The antibody in this design run covers a compact, mostly greasy patch on a bacterial YdhG-like domain-containing protein. Small and branched side chains from neighboring strands and a short helical stretch form its center, and loops frame the edges. Both antibody chains reach it, mainly through the third heavy-chain loop (CDR-H3) and the first and third light-chain loops (CDR-L1 and CDR-L3).

All structures and effects on binding described here are a prediction model's plausible estimates; nothing was measured in a laboratory.

Target sequence: MTQYKADDLLNAMPDAVAELANRVRLTIMEHTPDCDEATIPAAKSIHYILQGPDYIPGPFLTLALTPRSIKLHFLYGDQLSDPDRLLEGFGGRQRIAAIQSVDDAQHPGLIGLIDQARKLRKR

Starting antibody, heavy (H:) and light (L:) variable domains: VH: QVQLVQSGAEMKKPGASVKVSCKASGYTFTDDFIHWVRQAPGQGLEWMGWIDPEDGDTNYAQKFQDWVTMTRDTSINTAYMELRLRSDDTAVYYCARIKYHYFDVSTYDWGQGTLVTVSS VL: DIQMTQSPSFLSASVGDRVTITCRASQGILYMLAWYQQKPGKAPKLLIYAADILQRGVPSRFGGSGSGTEFTLTISSLQPEDFATYYCQQLYNYPLTFGPGTKVEIK

A model of the two together, with the target as the first chain:
């Protein structure tokens, strides 16, 4: 089976969005080396999925793209400590970090949120 | 409380058009896509397409591409589905609010449905 | 288009029975599957999304499982209010196709 890949989604985006999205992807994968990346065509998003015996299996982060925006969804974001106030949203479980720059994509606070989100899924 | 309230039943002839409205309340209308799904009598559910109320972008199932137009009016929080009718388009037409990001607990509110009957 | 099939097309069951409904996709859809309940004259109601996550307010007797191409909805102890038609829907790629439905009737 040929699955839709992140590059297929990014090739449909403006270069600036694609380049910045790739920096977010690198940040996620560098700090979560044990996750899988899956791209969902209907949702225009890249899902980050934890697997293996150390985790409750399933997605924990979603990178959603439009031609003008990059948003990292923290699927259990209501449980995260966010001292740098990077997350938006209220009600429900999900929180969103908008990524507007390379500095945002590499922000130590964002890396801290990603680490917390991964740890929420450990058994 | 989220509600999607649809316009009333319609009776039409083949070749006419119908425009079904779907008025949203209880949430920010531009936050979520509105989907349209139909169900012929005694049959299953058929996805027709969606509209993004924020910018009016649409995605139609290929079957409906030349026949349906989805629009919205953000000033009155209302989505519309207009269909150029054929004899086999008798169905209940539903609007639904849906999110693709699947840990969002505010998913899938449906309108009450609008019966459109096409008879010669 | 991703075709969705369901089995059985109908089943007859008694209150208290364990009921299993299956849904198959014509290609891999990961976990992008939802289950709906529909009673006559009513709009569908979401039961399960992401293959196995119970929607808020849905009784715990409902459960979902599966990934890839094969998915299962289970009702662990059928109640009188569960007699309805059940649909799956894939949300992986457009068009967002539904299965043909499984009608659960009183035996």
């Amino acid at each position: 089976m040929t699955q839709y890949k992140a590059d297929d989604l990014l090739n449909a985006m403006p270069d600036a969005v694609a380049e910045l999205a790739n920096r977010v992807r690198l940040t996620i994968m560098e700090h979560t080396p044990d996750c899988d990346e899956a791209t969902i065509p209907a949702a225009k998003s890249i899902h980050y999925i934890l697997q293996g015996p150390d985790y409750i299996p399933g997605p924990f982060l979603t990178l959603a793209l439009t031609p003008r925006s990059i948003k990292l969804h923290f699927l259990y974001g209501d449980q995260l400590s966010d001292p740098d106030r990077l997350l938006e949203g209220f009600g429900g479980r999900q929180r969103i970090a908008a990524i507007q720059s390379v500095d945002d994509a590499q922000h130590p606070g964002l890396i801290g949120l990603i680490d917390q989100a991964r740890k929420l899924r450990k058994r | 409380q989220v509600q999607l309230v649809q316009s009333g039943a319609e009776m039409k002839k083949p070749g006419a058009s119908v425009k079904v409205s779907c008025k949203a309340s209880g949430y920010t209308f531009t936050d979520d896509f509105i989907h349209w799904v139909r169900q012929a009598p005694g049959q299953g559910l058929e996805w027709m397409g969606w509209i993004d109320p924020e910018d009016g972008d649409t995605n139609y199932a290929q079957k409906f591409q030349d026949w349906v137009t989805m629009t919205r009016d953000t000033s009155i929080n209302t989505a519309y589905m207009e269909l150029r009718l054929r004899s086999d388009d008798t169905a209940v037409y539903y609007c639904a609010r849906i999110k693709y990001h699947y840990f969002d607990v505010s998913t899938y509110d449906w309108g009450q449905g609008t019966l459109v009957t096409v008879s010669s | 288009d991703i075709q969705m099939t369901q089995s059985p097309s109908f089943l007859s069951a008694s209150v208290g029975d364990r009921v299993t409904i299956t849904c198959r996709a014509s290609q891999g859809i990961l976990y992008m599957l939802a289950w709906y309940q529909q009673k006559p004259g009513k709009a569908p109601k979401l039961l399960i999304y992401a293959a196995d996550i119970l929607q808020r307010g849905v009784p715990s007797r409902f459960g979902g499982s599966g990934s890839g191409t094969e998915f299962t909805l289970t009702i662990s102890s059928l109640q009188p209010e569960d007699f309805a038609t059940y649909y799956c829907q894939q949300l992986y790629n457009y068009p967002l196709t539904f299965g043909p439905g499984t009608k659960v009737e009183i035996k």

Residues are numbered sequentially along each chain. In the starting model, H:Tyr100 packed on the target's Ala42 and Ala43, while H:Tyr102 and H:Phe103 covered its Pro59. On the light chain, L:Tyr31 hydrogen-bonded to the target's His47, L:Tyr92 packed on Ile40 and Pro41, and L:Tyr94 sat against Ala42. Each candidate below altered the working design, meaning the best one so far.

### Candidate 1: H:F103L, L:L91F, L:Y92Q

This candidate combined H:F103L in CDR-H3 with L:L91F and L:Y92Q in CDR-L3. It was predicted to destabilize the complex severely, so the starting antibody remained the working design. H:Phe103 had packed on the target's Pro59 and Leu75, and L:Tyr92 on Ile40 and Pro41, with a backbone-to-backbone hydrogen bond to Ala42. The model could not place the replacements reliably. Losing two aromatic rings from a greasy surface probably hurt, though the three effects cannot be separated.

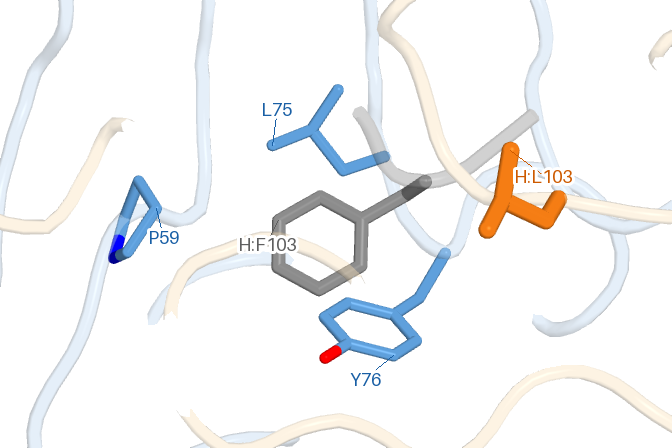
H:F103L near the target's Pro59, Leu75 and Tyr76, with the old side chain in gray, the new one in orange and the target in blue. These views use one predicted model apiece and draw its polar contacts as dashes; the text counts only contacts that most of the models share.

### Candidate 2: H:D52N, H:Y102F, L:N93L

Here H:D52N changed CDR-H2, H:Y102F changed CDR-H3 and L:N93L changed CDR-L3. Predicted affinity was essentially unchanged, and the working design stayed as it was. H:Asp52 had no steady target contact, and neither did its replacement. H:Phe102 gave up the packing on the target's Pro59 for a faint touch on Gln94, while L:Leu93 kept Pro41 and added Tyr4. Those gains and losses may have roughly balanced.

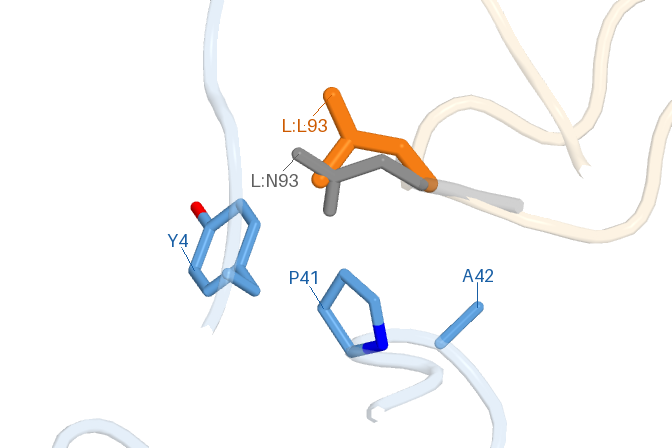
L:N93L beside the target's Tyr4, Pro41 and Ala42.

### Candidate 3: H:Y100P, H:Y102F, H:V105S

All three substitutions, H:Y100P, H:Y102F and H:V105S, fell in CDR-H3. The modelled interface improved, and this candidate became the working design. The contacts do not explain why: H:Tyr100 had packed on the target's Ala42 and Ala43, yet H:Pro100 held nothing steadily. H:Phe102 again exchanged Pro59 for a light brush with Gln94, and position 105 had no steady contact before or after. Proline restricts the backbone, which may have helped the loop, but no candidate tested it alone.

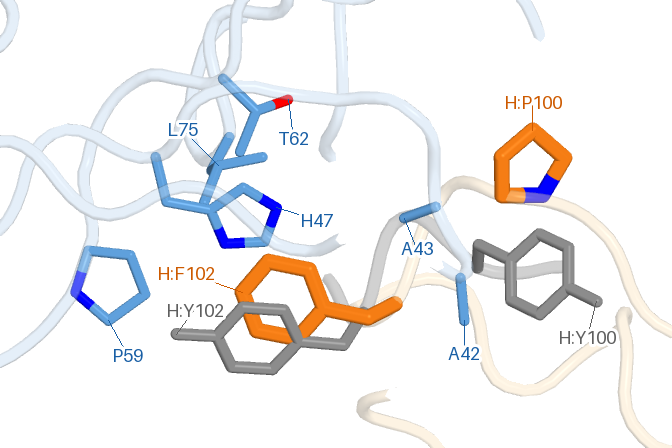
H:Y102F and H:Y100P near the target's Ala42, Ala43, His47, Pro59, Thr62 and Leu75.

### Candidate 4: L:L30M, L:Y31W, L:Y49L

L:L30M and L:Y31W altered CDR-L1, and L:Y49L altered the framework. Together they were predicted to destabilize the complex, and the working design was kept. L:Trp31 still packed broadly, on the target's His47, Ile49, Gly58 and Pro59, but the hydrogen bond from L:Tyr31 to His47 was gone. L:Met30 moved from Ile40 to Ala38, and position 49 had no steady contact in either version. Tryptophan lacks tyrosine's hydroxyl, a likely part of the loss, although the whole pose also shifted.

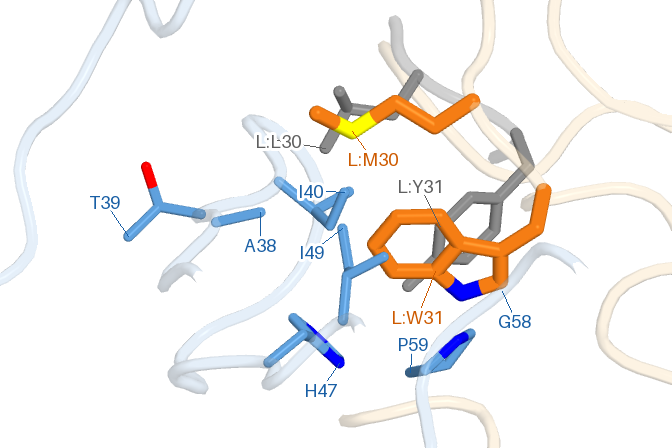
L:Y31W and L:L30M near the target's Ala38, Thr39, Ile40, His47, Ile49, Gly58 and Pro59.

### Candidate 5: H:F102L, L:Y92L, L:L96F

This set joined H:F102L in CDR-H3 to L:Y92L and L:L96F in CDR-L3. Predicted affinity was far lower, and the working design did not change. Before the substitutions, L:Tyr92 packed on the target's Ile40 and Pro41, while H:Phe102 and L:Leu96 made only marginal contact with Gln94 and Ala42. No dependable placement emerged for the new side chains. Leucine is greasy but has no ring, so greasiness alone may not have been enough at L:92.

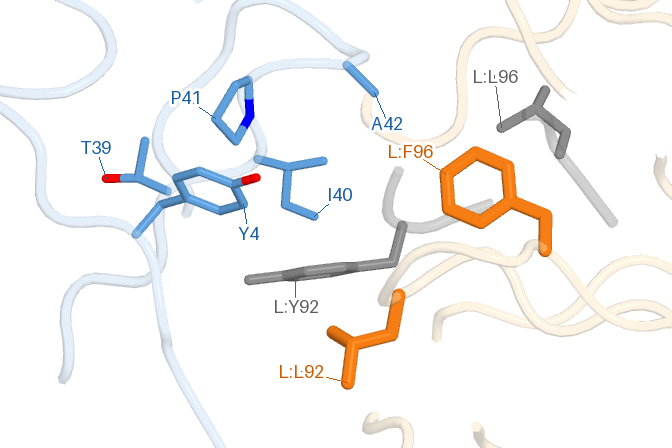
L:Y92L and L:L96F near the target's Tyr4, Thr39, Ile40, Pro41 and Ala42.

### Candidate 6: H:F103Y, L:L91M, L:N93W

H:F103Y changed CDR-H3, while L:L91M and L:N93W changed CDR-L3. The modelled interface deteriorated, leaving the working design in place. H:Tyr103 kept the target's Leu75 but exchanged Pro59 for Gln94. L:Trp93 held Pro41 and gained Tyr4, and L:Met91 touched Ile40 and Ala42 as lightly as leucine had. Tyrosine's added hydroxyl may have suited the greasy spot under H:103 less well, but extra contacts at L:93 did not rescue the set.

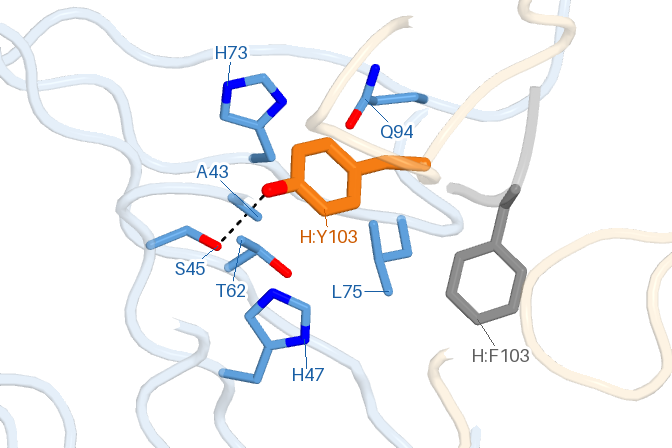
H:F103Y near the target's Ala43, Ser45, His47, Thr62, His73, Leu75 and Gln94.

### Candidate 7: H:F102I, L:N93R, L:Y94L

The substitutions were H:F102I in CDR-H3 and L:N93R and L:Y94L in CDR-L3. This candidate was predicted to bind less well, so it was not carried forward. The side chain of L:Tyr94 had hydrogen-bonded to the backbone of the target's Ala42; L:Leu94 still packed there, but it cannot form that bond, a probable contributor to the loss. L:Arg93 stayed on Pro41, and H:Ile102 lost its predecessor's slight contact with Gln94.

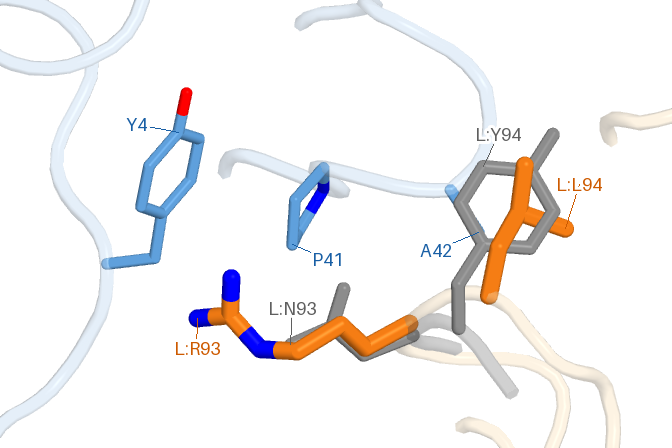
L:N93R and L:Y94L near the target's Tyr4, Pro41 and Ala42.

### Candidate 8: H:K99H, L:L30I, L:N93L

H:K99H altered CDR-H3, L:L30I altered CDR-L1, and L:N93L returned in CDR-L3. The trio was predicted to stabilize the complex, and it became the working design. L:Leu93 kept the target's Pro41 and again reached Tyr4, a sensible match for a greasy side chain. L:Ile30 only grazed Ala38, Ile40 and Ile49, where leucine had packed on Ile40, and position H:99 had no steady contact either way. The contribution of each substitution remains unknown.

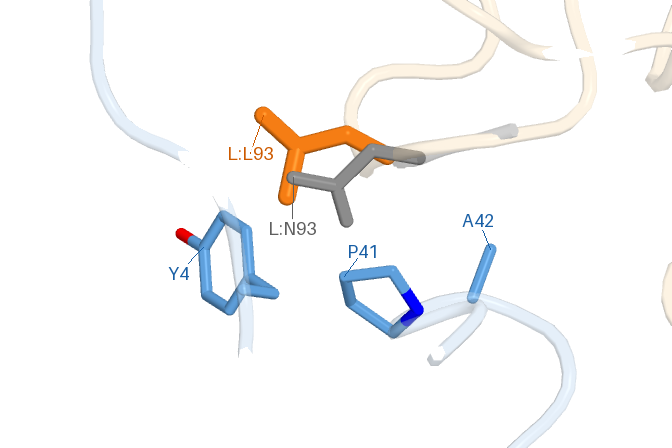
L:N93L near the target's Tyr4, Pro41 and Ala42.

### Candidate 9: H:F33Y, H:D52N, L:D52N

H:F33Y sat in CDR-H1, H:D52N in CDR-H2 and L:D52N in CDR-L2. Predicted affinity was lower, and the working design stood. None of the three original residues had a steady target contact, and only L:Asn52 acquired one, a slight touch on the target's Pro57. Elsewhere, L:Leu93 lost its packing on Tyr4, while L:Met32 gained His47. These modest changes do not clearly account for the result.

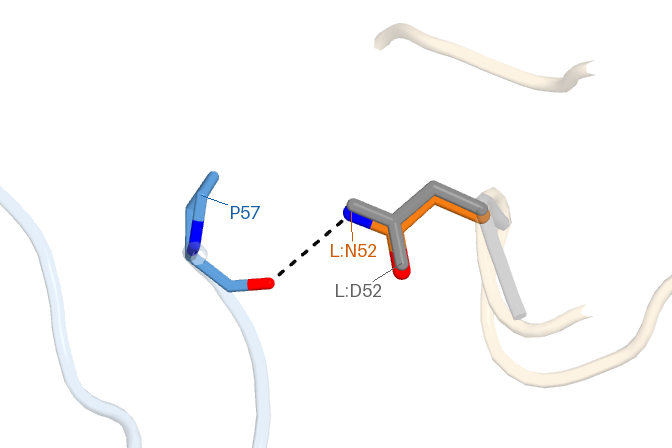
L:D52N near the target's Pro57.

### Candidate 10: H:F102L, H:D104Y, L:L93A

This candidate paired H:F102L and H:D104Y in CDR-H3 with L:L93A in CDR-L3. The modelled interface deteriorated sharply, and the substitutions were dropped. H:Asp104 had packed on the target's Phe90; H:Tyr104 turned to Leu75 and Gln94 instead. H:Leu102 found no steady partner. L:Ala93 kept Pro41 but lost Tyr4, plausibly because its side chain is so short.

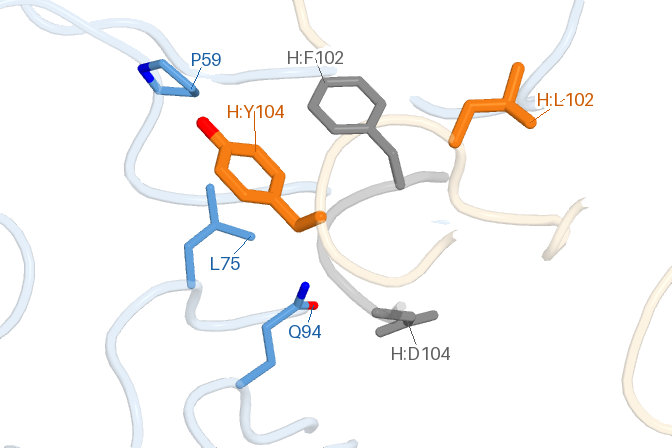
H:D104Y and H:F102L near the target's Pro59, Leu75 and Gln94.

### Candidate 11: H:F103L, L:Y31R, L:Y94R

H:F103L in CDR-H3 was combined with L:Y31R in CDR-L1 and L:Y94R in CDR-L3. The complex was predicted to be far less stable, so the working design was retained. H:Leu103 packed on the target's His47, Pro59 and Leu75, but the backbone hydrogen bond from position 103 to Gln94 disappeared. L:Arg31 lost His47 and Ile49, and L:Arg94 barely met Ala42. Charged arginine was probably a poor stand-in for tyrosine on this greasy surface, and new contacts elsewhere did not compensate.

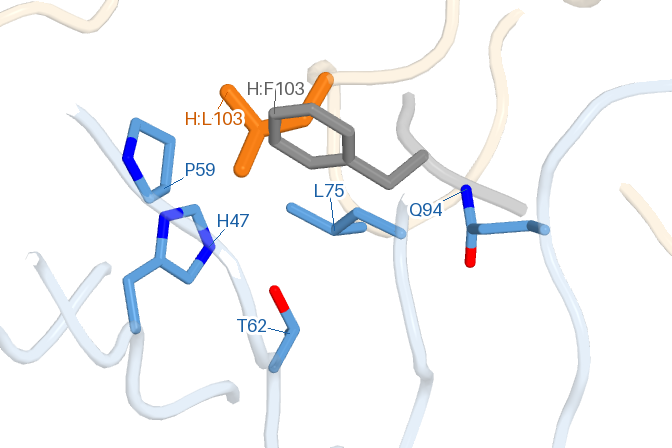
H:F103L near the target's His47, Pro59, Thr62, Leu75 and Gln94.

### Candidate 12: H:D104A, L:Y92R, L:Y94R

H:D104A removed an acidic side chain from CDR-H3, while L:Y92R and L:Y94R put two positive charges into CDR-L3. Predicted affinity fell steeply, and nothing was carried forward. The originals had packed on the target's Phe90, on Ile40 and Pro41, and on Ala42, respectively. The model offered no reliable arrangement for the replacements. Placing charge against such greasy neighbors was likely costly.

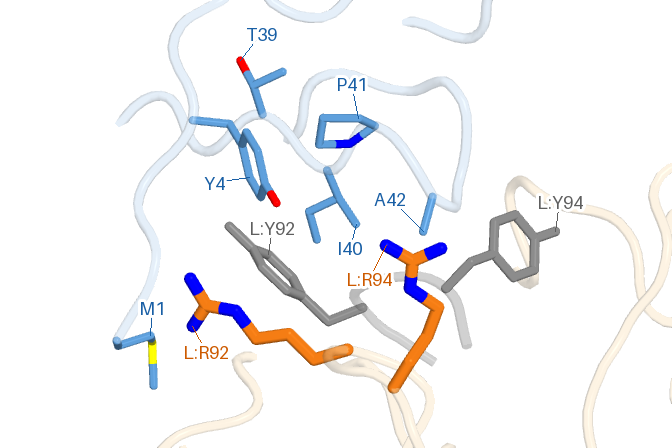
L:Y92R and L:Y94R near the target's Met1, Tyr4, Thr39, Ile40, Pro41 and Ala42.

### Candidate 13: H:F103L, L:Y31H, L:Y92H

The set was H:F103L in CDR-H3, L:Y31H in CDR-L1 and L:Y92H in CDR-L3. It was predicted to destabilize the complex greatly, and the working design held. Yet H:Leu103 and L:His31 kept the listed contacts of their predecessors, including the hydrogen bond between L:31 and the target's His47. The visible loss was at L:His92, which kept the backbone bond to Ala42 but no longer packed on Ile40 and Pro41. Histidine's smaller, more polar ring may explain that.

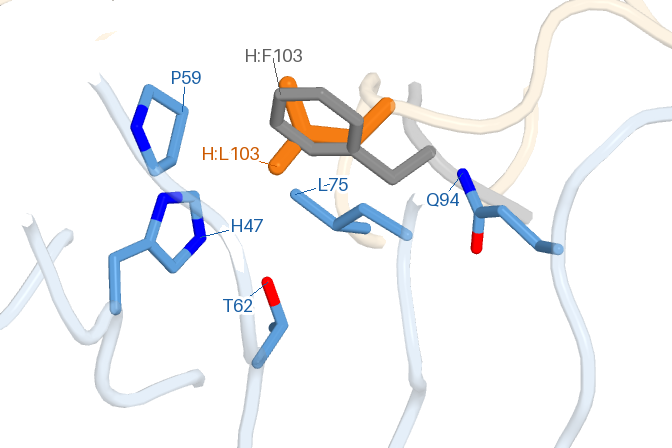
H:F103L near the target's His47, Pro59, Thr62, Leu75 and Gln94.

### Candidate 14: H:H101D, L:Y31V, L:L93V

H:H101D changed CDR-H3, L:Y31V changed CDR-L1 and L:L93V changed CDR-L3. The modelled interface worsened, and the working design was unchanged. H:Asp101 kept the target's Ala43 and gained hydrogen bonds to Ser45 and His47. Against that, L:Val31 lost the bond to His47 and merely grazed Pro59, while L:Val93 lost Tyr4. Valine, small and without a hydroxyl, probably left too little at L:31, though the pose moved as well.

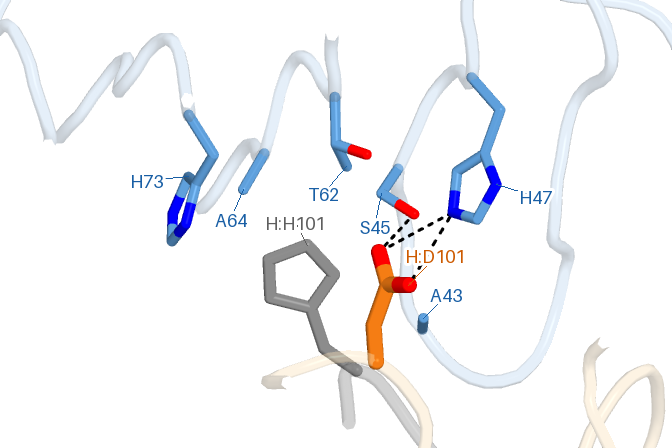
H:H101D near the target's Ala43, Ser45, His47, Thr62, Ala64 and His73.

### Candidate 15: H:D104R, L:Y92S, L:Y94K

H:D104R reversed a charge in CDR-H3, and L:Y92S and L:Y94K replaced two CDR-L3 tyrosines. Predicted affinity was much lower, and the candidate was set aside. The packing of the originals on the target's Phe90, Ile40, Pro41 and Ala42 had no dependable counterpart in the new model. Serine is too small to replace a tyrosine ring, which may account for part of the damage.

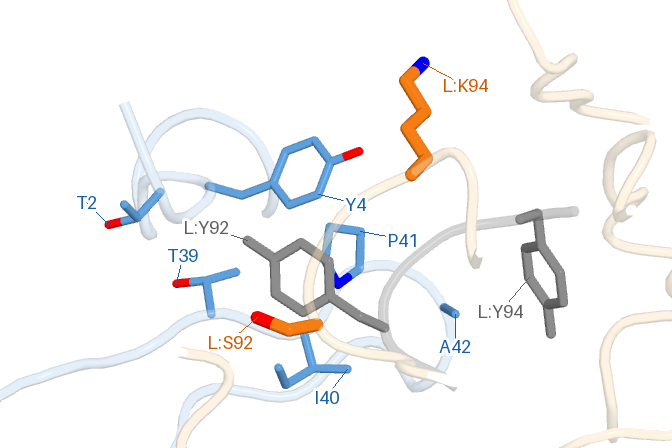
L:Y92S and L:Y94K near the target's Thr2, Tyr4, Thr39, Ile40, Pro41 and Ala42.

### Candidate 16: L:Y31S, L:Y92S, L:Y94R

L:Y31S in CDR-L1 joined L:Y92S and L:Y94R in CDR-L3, replacing three light-chain tyrosines at once. The complex was predicted to be drastically destabilized, and the working design remained. Those tyrosines had covered the target from Ile40 through Ala42 and across His47, Ile49 and Pro59. The model settled on no credible placement without them, perhaps because so much aromatic surface had been removed.

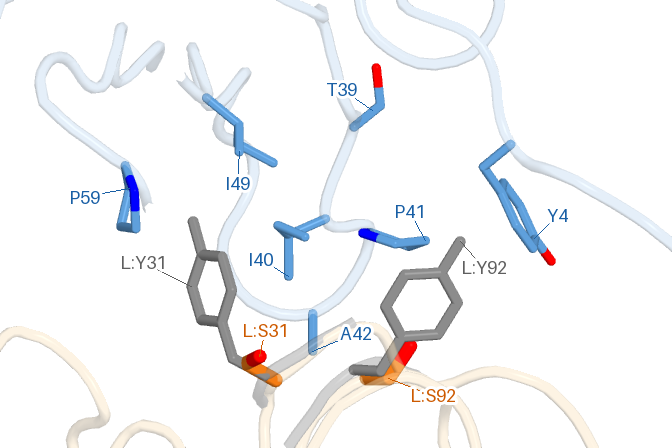
L:Y92S and L:Y31S near the target's Tyr4, Thr39, Ile40, Pro41, Ala42, Ile49 and Pro59.

### Candidate 17: L:Q27N, L:M32W, L:L91M

L:Q27N and L:M32W changed CDR-L1, and L:L91M changed CDR-L3. Together they were predicted to weaken the complex profoundly, so the working design was kept. L:Met32 had packed on the target's Ile40, L:Leu91 had only skimmed Ile40 and Ala42, and L:Gln27 had no steady contact. None of the new side chains could be placed with assurance. Tryptophan's bulk may have been hard to accommodate at L:32.

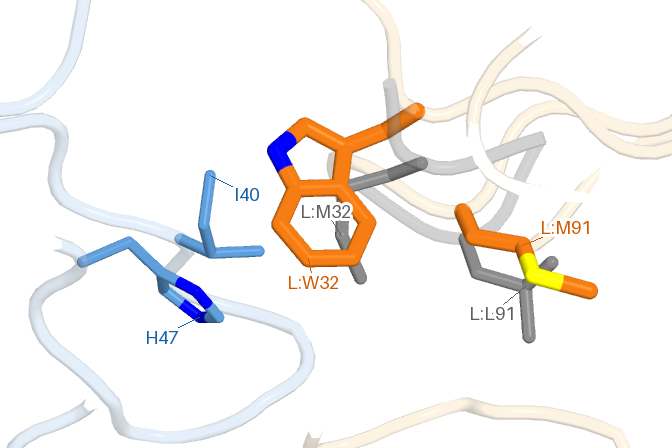
L:M32W and L:L91M near the target's Ile40 and His47.

### The final design

The best design was candidate 8, which also carried the substitutions of candidate 3. It differed from the start by H:K99H, H:Y100P, H:Y102F, H:V105S, L:L30I and L:N93L, and its predicted affinity was far higher.

Final antibody, heavy and light variable domains: VH: QVQLVQSGAEMKKPGASVKVSCKASGYTFTDDFIHWVRQAPGQGLEWMGWIDPEDGDTNYAQKFQDWVTMTRDTSINTAYMELRLRSDDTAVYYCARIHPHFFDSSTYDWGQGTLVTVSS VL: DIQMTQSPSFLSASVGDRVTITCRASQGIIYMLAWYQQKPGKAPKLLIYAADILQRGVPSRFGGSGSGTEFTLTISSLQPEDFATYYCQQLYLYPLTFGPGTKVEIK

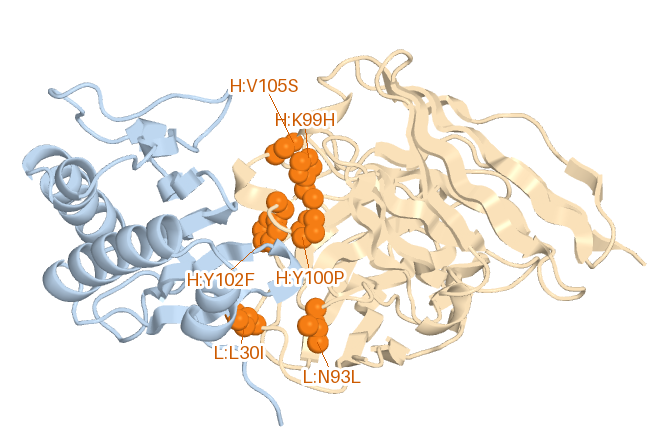
The whole final complex, with the target in pale blue, the binder in pale orange and the side chains that differ from the start as orange spheres.

### What this target wants from a binder

The predictions favored a light chain that meets the patch with tyrosines. L:Tyr92 covered the target's Ile40 and Pro41, and every replacement tried there accompanied a large predicted loss. L:Tyr31 combined packing with a hydrogen bond to His47, and L:Tyr94 covered Ala42; their replacements also came only in weaker candidates, with arginine or lysine at L:94 always in severe losses. At L:93, leucine was the favored choice, reaching both Tyr4 and Pro41. Alanine and valine lost Tyr4, while tryptophan reached both residues without a better outcome. L:Met32 was best left alone, on the evidence of one candidate.

On the heavy chain, the predictions favored phenylalanine at H:103, against His47 and Leu75, and aspartate at H:104, beside Phe90. Phenylalanine at H:102 also fared better than leucine or isoleucine, despite its weak contact. Proline at H:100 belonged to an improved set, but its own effect was never isolated.

The same caution applies throughout, because substitutions always came in threes. The safest reading is to preserve the aromatic contacts, put a mid-sized greasy side chain at L:93, and avoid placing charge or very small side chains where the tyrosines sit.